# Side-chain replacements in a nanobody against a y4mF family regulator

The target is a y4mF family transcriptional regulator from Providencia.

Target sequence: MGYNSISFYAGKFLRKARKEKNMTGKQLAKLMHVSQQQISRYENGRTSLTLEQLSQLLFFLDKSWGELI

Starting nanobody, numbered sequentially rather than by an antibody scheme: EVQLVESGGGLVQPGRSLTLSCAASGFTSGIINVGWYRQAPGKQRELVAAISSGVIIAADSVKGRFTISRDNAKNSIYLQMNSLRPEDTALYYCAALLRVVGGGIPYWGQGTQVTVSS

The predicted pose of the binder on its target:
């Protein structure tokens, strides 16, 4: 099963945003109440995000929906 | 209708303390997350501290010095800033993620300036 191109794009965007903010995956994991490994899965497009989870990620990373789309 | 208004900023000497306040109104459907952000001149805005599902989280740069808290009765969010350093100089923003069907919508205050210098 190949990667969903939307999930891969969103994950790439999130990883870039996190790095721009000098935030570690561990720090973001704490904010999201998930493991550091789960943050890695989000960023590599290996798991789907709910809209609420994506809203929270954008909030913590100070990004808008318009920047993602 | 939804509003966040920050106050309590000012000019202080290094080592001193400040308490920032954020008055929230119009959040009738509930709040998923609250946080304080700051933006120093020429830098990106960064998360300083947040409350996420009742857990308090602070950036490593302010851990042990800054504490976020929330008073639901007053619809207010606070940032207690102790042992201030010149590098804490920034415009500080209160932010909240309003719960809506299927996600959240972020709202931001106008910001309050904190300047730490001799």
């Amino acid at each position: 099963m190949g990667y969903n191109s939307i999930s891969f794009y969103a994950g790439k965007f999130l990883r870039k945003a996190r790095k721009e903010k000098n935030m570690t995956g561990k720090q973001l994991a704490k904010l999201m109440h998930v493991s550091q490994q789960q943050i890695s899965r989000y960023e590599n497009g290996r798991t789907s995000l709910t809209l609420e989870q994506l809203s929270q990620l954008l909030f913590f990373l100070d990004k808008s929906w318009g920047e993602l789309i | 209708e939804v509003q966040l208004v920050e106050s309590g900023g000012g000019l202080v000497q290094p080592g001193r303390s400040l308490t920032l306040s954020c008055a929230a109104s119009g959040f009738t459907s509930g709040i998923i997350n609250v946080g304080w952000y700051r933006q120093a001149p020429g830098k990106q805005r960064e998360l300083v501290a947040a409350i996420s599902s009742g857990v308090i989280i602070a950036a490593d740069s302010v851990k042990g010095r800054f504490t976020i808290s929330r008073d639901n009765a007053k619809n207010s969010i606070y940032l207690q800033m102790n042992s201030l350093r010149p590098e804490d100089t920034a415009l500080y923003y209160c932010a909240a993620l309003l719960r809506v069907v299927g996600g959240g919508i972020p709202y931001w205050g106008q910001g309050t300036q904190v300047t730490v210098s001799s």

All structures and binding changes here are computational predictions, not experimental observations.

## The CDRs facing target H33, Q56 and F59

The first variant combines N33Y, A96G and G102F, and comes out far behind the start in the prediction. Binder N33, in CDR1, originally hydrogen-bonds to target Q56 and rests against F59 and F60, while binder A96 and G102 only graze the target. The new rings may crowd the interface, but the variant cannot be placed reliably enough to tell.

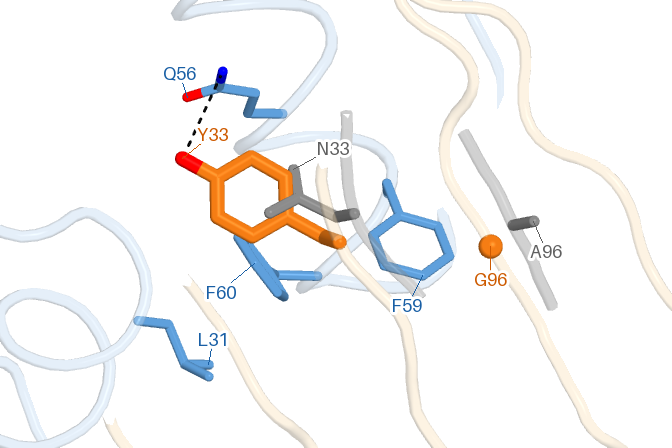
N33Y and A96G near target L31, Q56, F59 and F60, with old side chains gray, new ones orange and target residues blue. Throughout, dashed lines are the polar contacts of just the one model drawn; only those that persist from model to model count as bonds in the text.

Together, N33W, S52Y and R99N are predicted to be very damaging. Besides N33, they remove binder S52, which hydrogen-bonds to target H33 and the L31 backbone, and binder R99, which forms a salt bridge with target E52. No dependable complex emerges to show which loss matters.

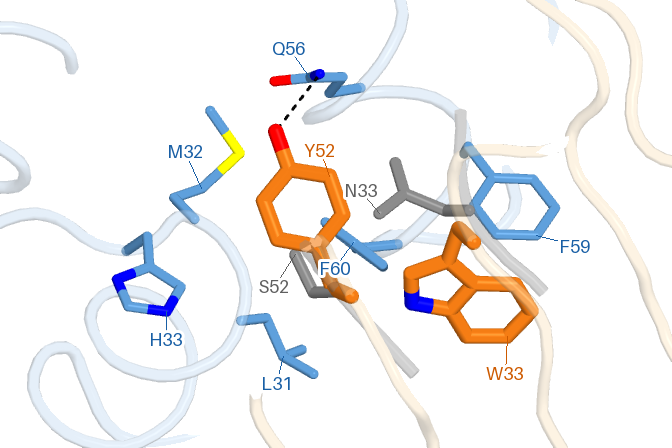
S52Y and N33W with target L31, M32, H33, Q56, F59 and F60.

S52Y alone is expected to give a much weaker binder, again with an uncertain position on the target. Serine holds its hydroxyl close to the CDR2 main chain, and the far longer tyrosine probably cannot make the same hydrogen bonds.

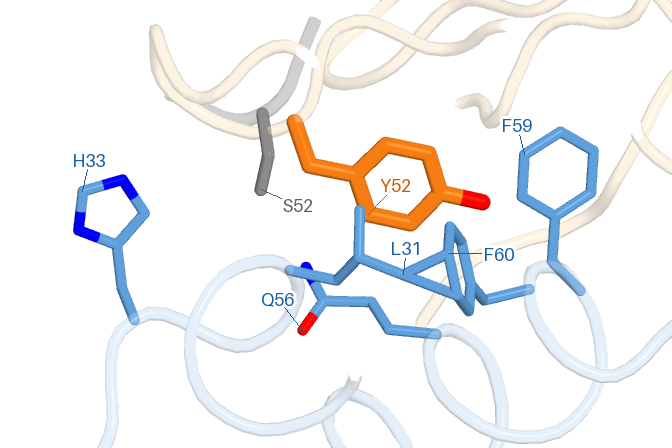
S52Y with target L31, H33, Q56, F59 and F60.

Pairing A95L with G104T lowers predicted affinity sharply. Binder A95 sits against target F59, and the backbone of binder G104 hydrogen-bonds to target S55. Branched side chains could crowd either CDR3 site, though there is no trustworthy structure to check.

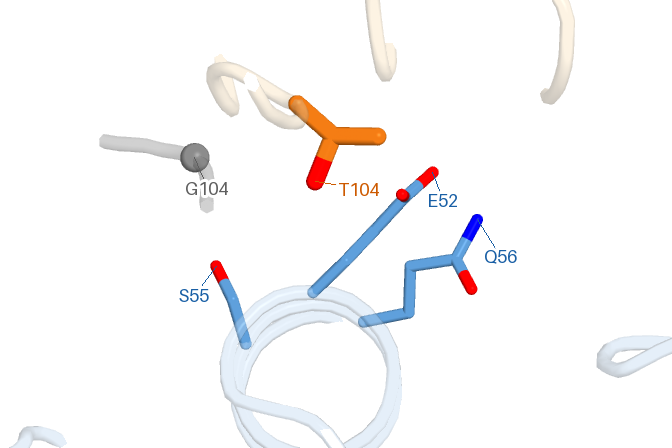
G104T with target E52, S55 and Q56.

With S53G, predicted affinity is higher. Binder S53 lies against target H33, whereas glycine hardly reaches it, so the contacts do not explain the gain. Glycine may let the CDR2 turn relax. This variant becomes the working design.

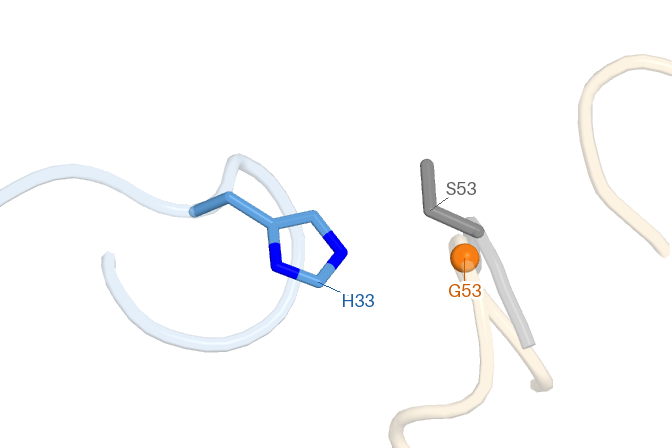
S53G beside target H33.

## Along the target helix from L51 to F60

The combination V55S, A58E and A95Y falls far behind the working design in the prediction. Binder residue 55 leaves target H33, the binder E58 backbone bonds to target Q27, and binder Y95 still meets target F59. The whole nanobody shifts, and its N33 loses target Q56 and F59. Both variants that enlarge A95 fare badly, suggesting limited room, though neither isolates it.

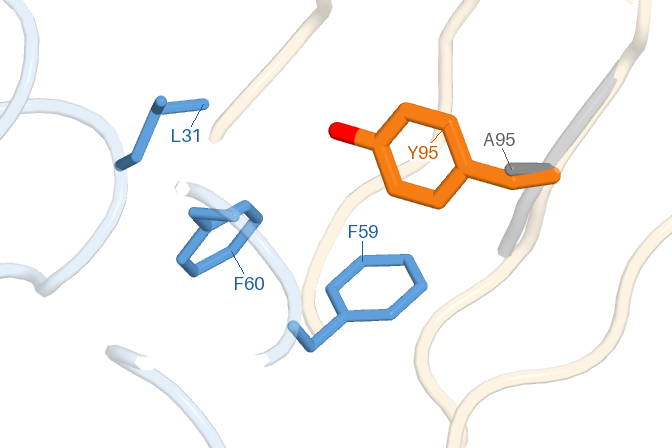
A95Y with target L31, F59 and F60, the old binder superimposed on the new pose.

N33S with L97I is predicted to be severely damaging. Serine shortens the side chain that reaches target Q56, and isoleucine moves the branch point of a leucine nestled against target S55, Q56 and F59. Either could spoil the fit, and the new arrangement is too uncertain to read.

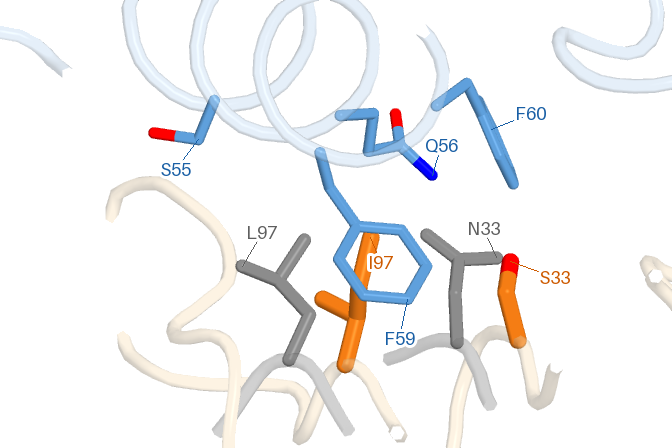
L97I and N33S with target S55, Q56, F59 and F60.

A variant carrying N33E and G102A is expected to be a weaker binder. Binder E33 keeps the asparagine's contacts, while binder A102 gains contact with target L51 and a backbone hydrogen bond to E52. These contacts do not account for the loss; placing a charge beside two phenylalanines may be costly.

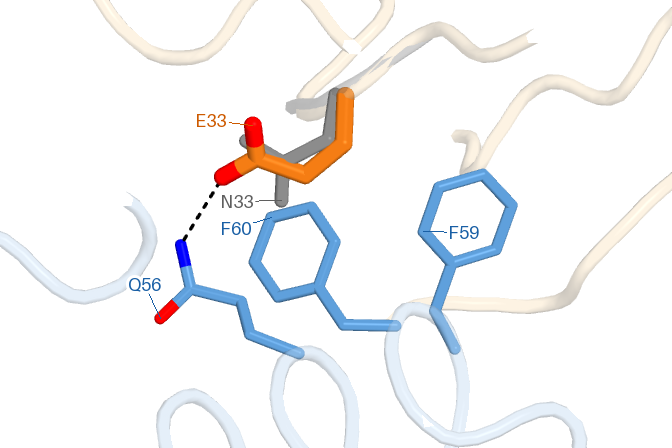
N33E with target Q56, F59 and F60.

Predicted affinity is much lower with G35E, R99G and G102S. Binder G35 only brushes target F59, so glutamate could bring bulk and charge to that ring. The arginine that pairs with target E52 also disappears, and binder residue 102 gains a side chain nearby. Without a reliable placement, the cause stays open.

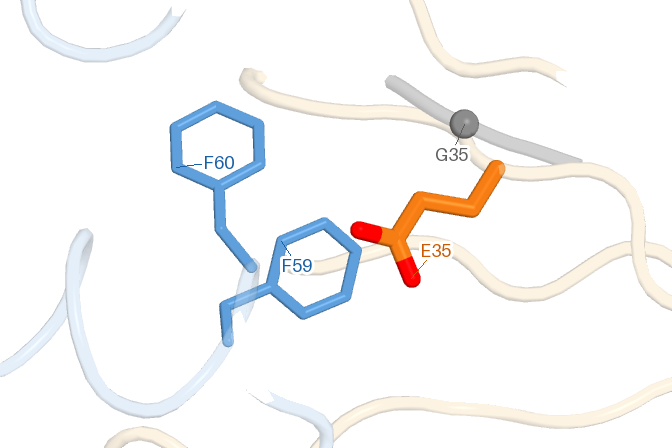
G35E with target F59 and F60.

G103T comes out behind in the prediction. Binder G103 skims target L51, E52 and S55, whereas threonine finds no stable contact. Binder Y37 and P106 settle against target F59, but binder G104 loses its hydrogen bond to target S55, suggesting an unhelpful CDR3 rearrangement.

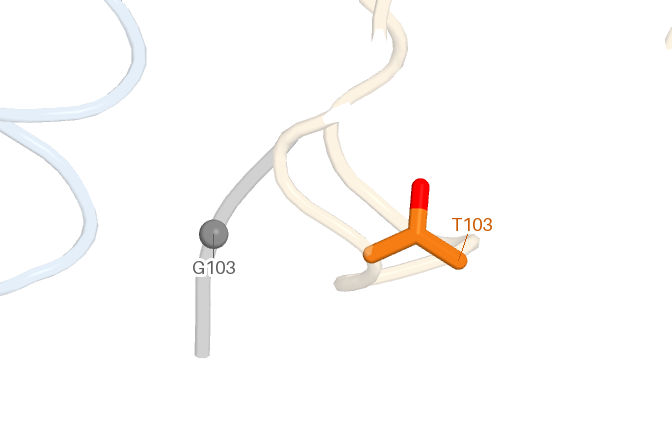
G103T, the old binder superimposed on the new pose, with no target residue near enough to draw.

## Around target F59, S55 and Q27

N33P with I57V is predicted to be tolerated, with essentially no change. Binder P33 keeps target F59 and F60 but loses the Q56 hydrogen bond. Binder V57 adds target Q27 to its contacts with K30 and L31. Nearby, the binder A58 backbone gains a bond to target Q27, while binder S52 loses one to target H33. Gains and losses may cancel, and neither replacement is kept.

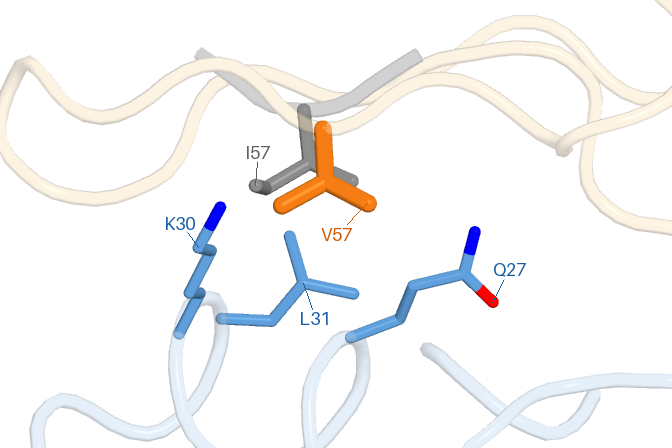
I57V with target Q27, K30 and L31.

V34Y and V101Y together are predicted to be advantageous. Binder residue 34 only grazes target F59 before and after, and binder residue 101 has no consistent target contact either way. The contacts offer no explanation, although the tyrosines might influence loop shape. Both join S53G in the working design.

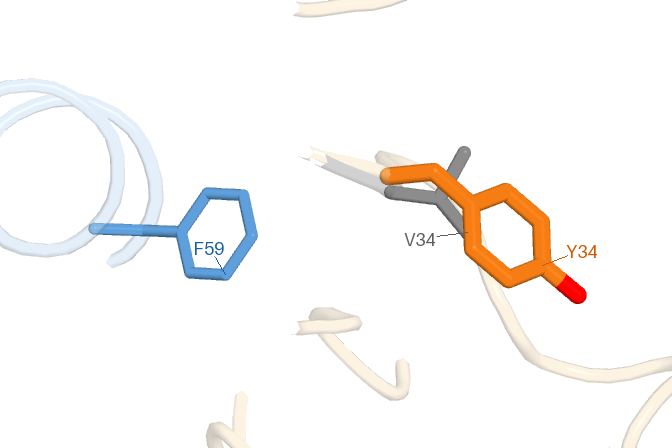
V34Y beside target F59.

On this new background, G103T again lowers predicted affinity. Threonine gives up glycine's light contacts without establishing its own, and binder I32 loses its contact with target E52.

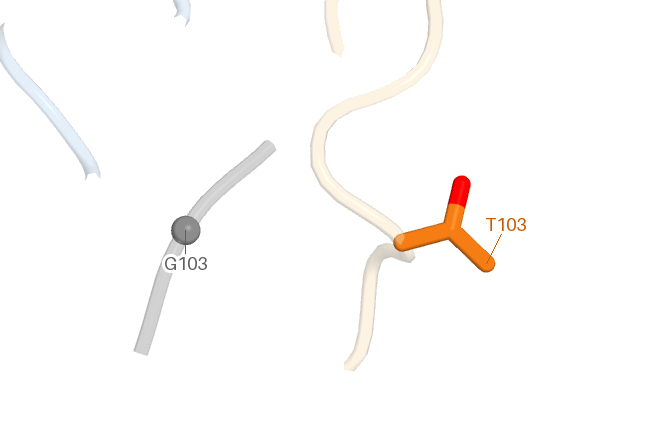
G103T, the old binder overlaid on the new pose, with no target residue in drawing range.

N33A with the reversion Y34V is expected to give a weaker binder. Alanine retains target F59 and F60 but cannot bond to Q56, while binder residue 34 remains marginal. Binder S52 trades a hydrogen bond to target H33 for contact with F60. The lost bonds or the missing tyrosine could be responsible.

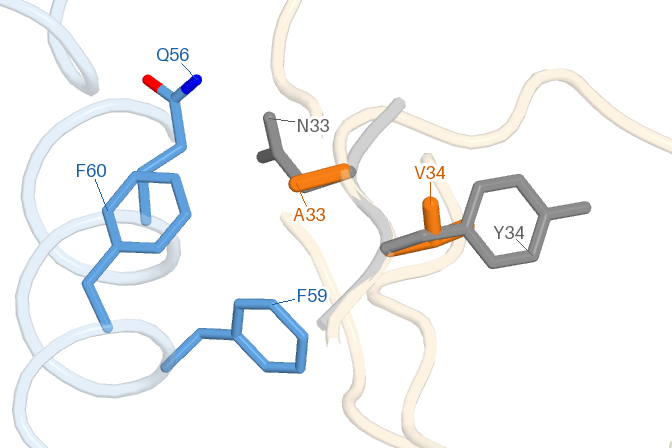
N33A and Y34V with target Q56, F59 and F60.

G103S is predicted to be damaging. Serine makes no lasting contact, the binder G104 hydrogen bond moves from target S55 to W65, and binder R99 loses its salt bridge with target E52. New contacts from binder Y37 and P106 to target F59 apparently do not compensate.

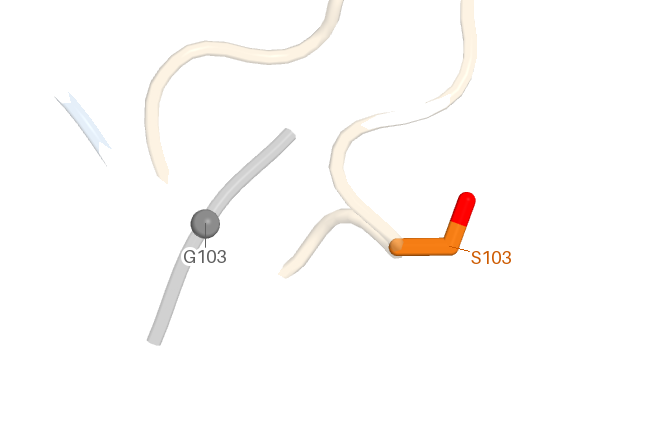
G103S, the old binder superimposed on the new pose, with no target residue near enough to draw.

The variant with A50F, I57T and A58D comes out far behind in the prediction. Binder A50 abuts target F60, where phenylalanine may not fit. The other replacements add polarity and charge where CDR2 meets target Q27, K30 and L31. No credible complex is available to separate these effects.

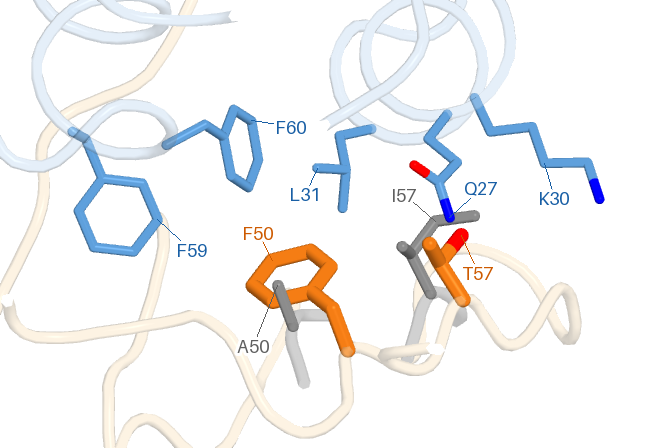
A50F and I57T with target Q27, K30, L31, F59 and F60.

Combining N33A, I57V and G103T is expected to give a stronger binder. Binder A33 keeps both target phenylalanines without the Q56 bond, and binder V57 preserves the isoleucine's contacts. This time binder T103 hydrogen-bonds to target S55. Binder G102 also gains a backbone bond to target E52, while binder S52 and P106 meet target F60 and F59, respectively. Each replacement appears earlier in a variant that does not advance, so their value seems to depend on context: smaller side chains at 33 and 57 may let CDR3 seat differently. All three are kept.

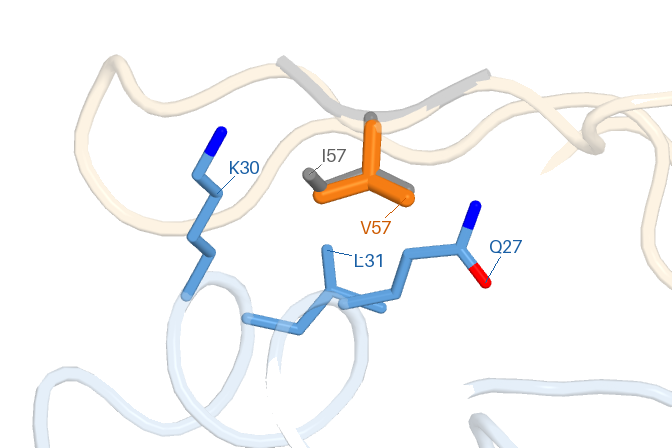
I57V with target Q27, K30 and L31.

## The whole interface

This last variant is the best overall and comes out far ahead of the start in the prediction, with a confidently modelled interface. It carries N33A, V34Y, S53G, I57V, V101Y and G103T.

Final sequence: EVQLVESGGGLVQPGRSLTLSCAASGFTSGIIAYGWYRQAPGKQRELVAAISGGVIVAADSVKGRFTISRDNAKNSIYLQMNSLRPEDTALYYCAALLRVYGTGIPYWGQGTQVTVSS

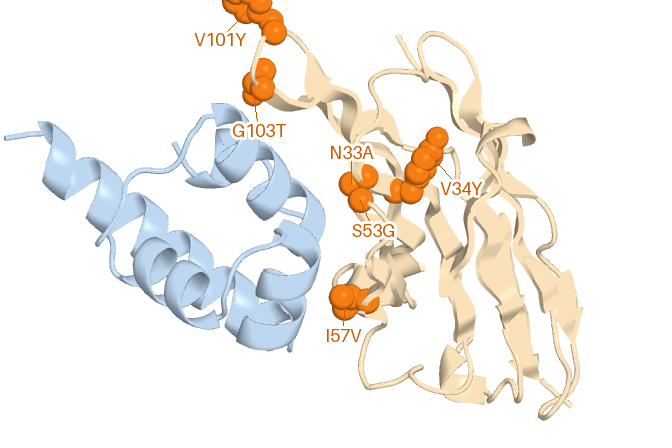
The final complex, with the target pale blue, the binder pale orange and side chains that differ from the start as orange spheres.

The predictions favor compact, nonpolar cover for target F59 and F60, supplied by binder A33, A50 and A95 alongside L97 and P106. Polar contacts surround this patch. In CDR3, R99 pairs with target E52, and binder residues 102 to 104 hydrogen-bond to target E52 and S55. In CDR2, serine at 52 suits target L31 and H33, with glycine preferred at binder position 53 and an aliphatic residue at 57. The framework contributes too, through R45 pairing with target D62 and hydrogen bonds from binder Y37, Q44 and D60.

The predictions disfavor tyrosine at binder position 52 and, less certainly because the replacements come in groups, bulk at 33, 50 or 95 and negative charge at 33 or 35. Tyrosines at 34 and 101 are favored as a pair. Threonine at 103 is disfavored as a single replacement and favored in the company of A33 and V57.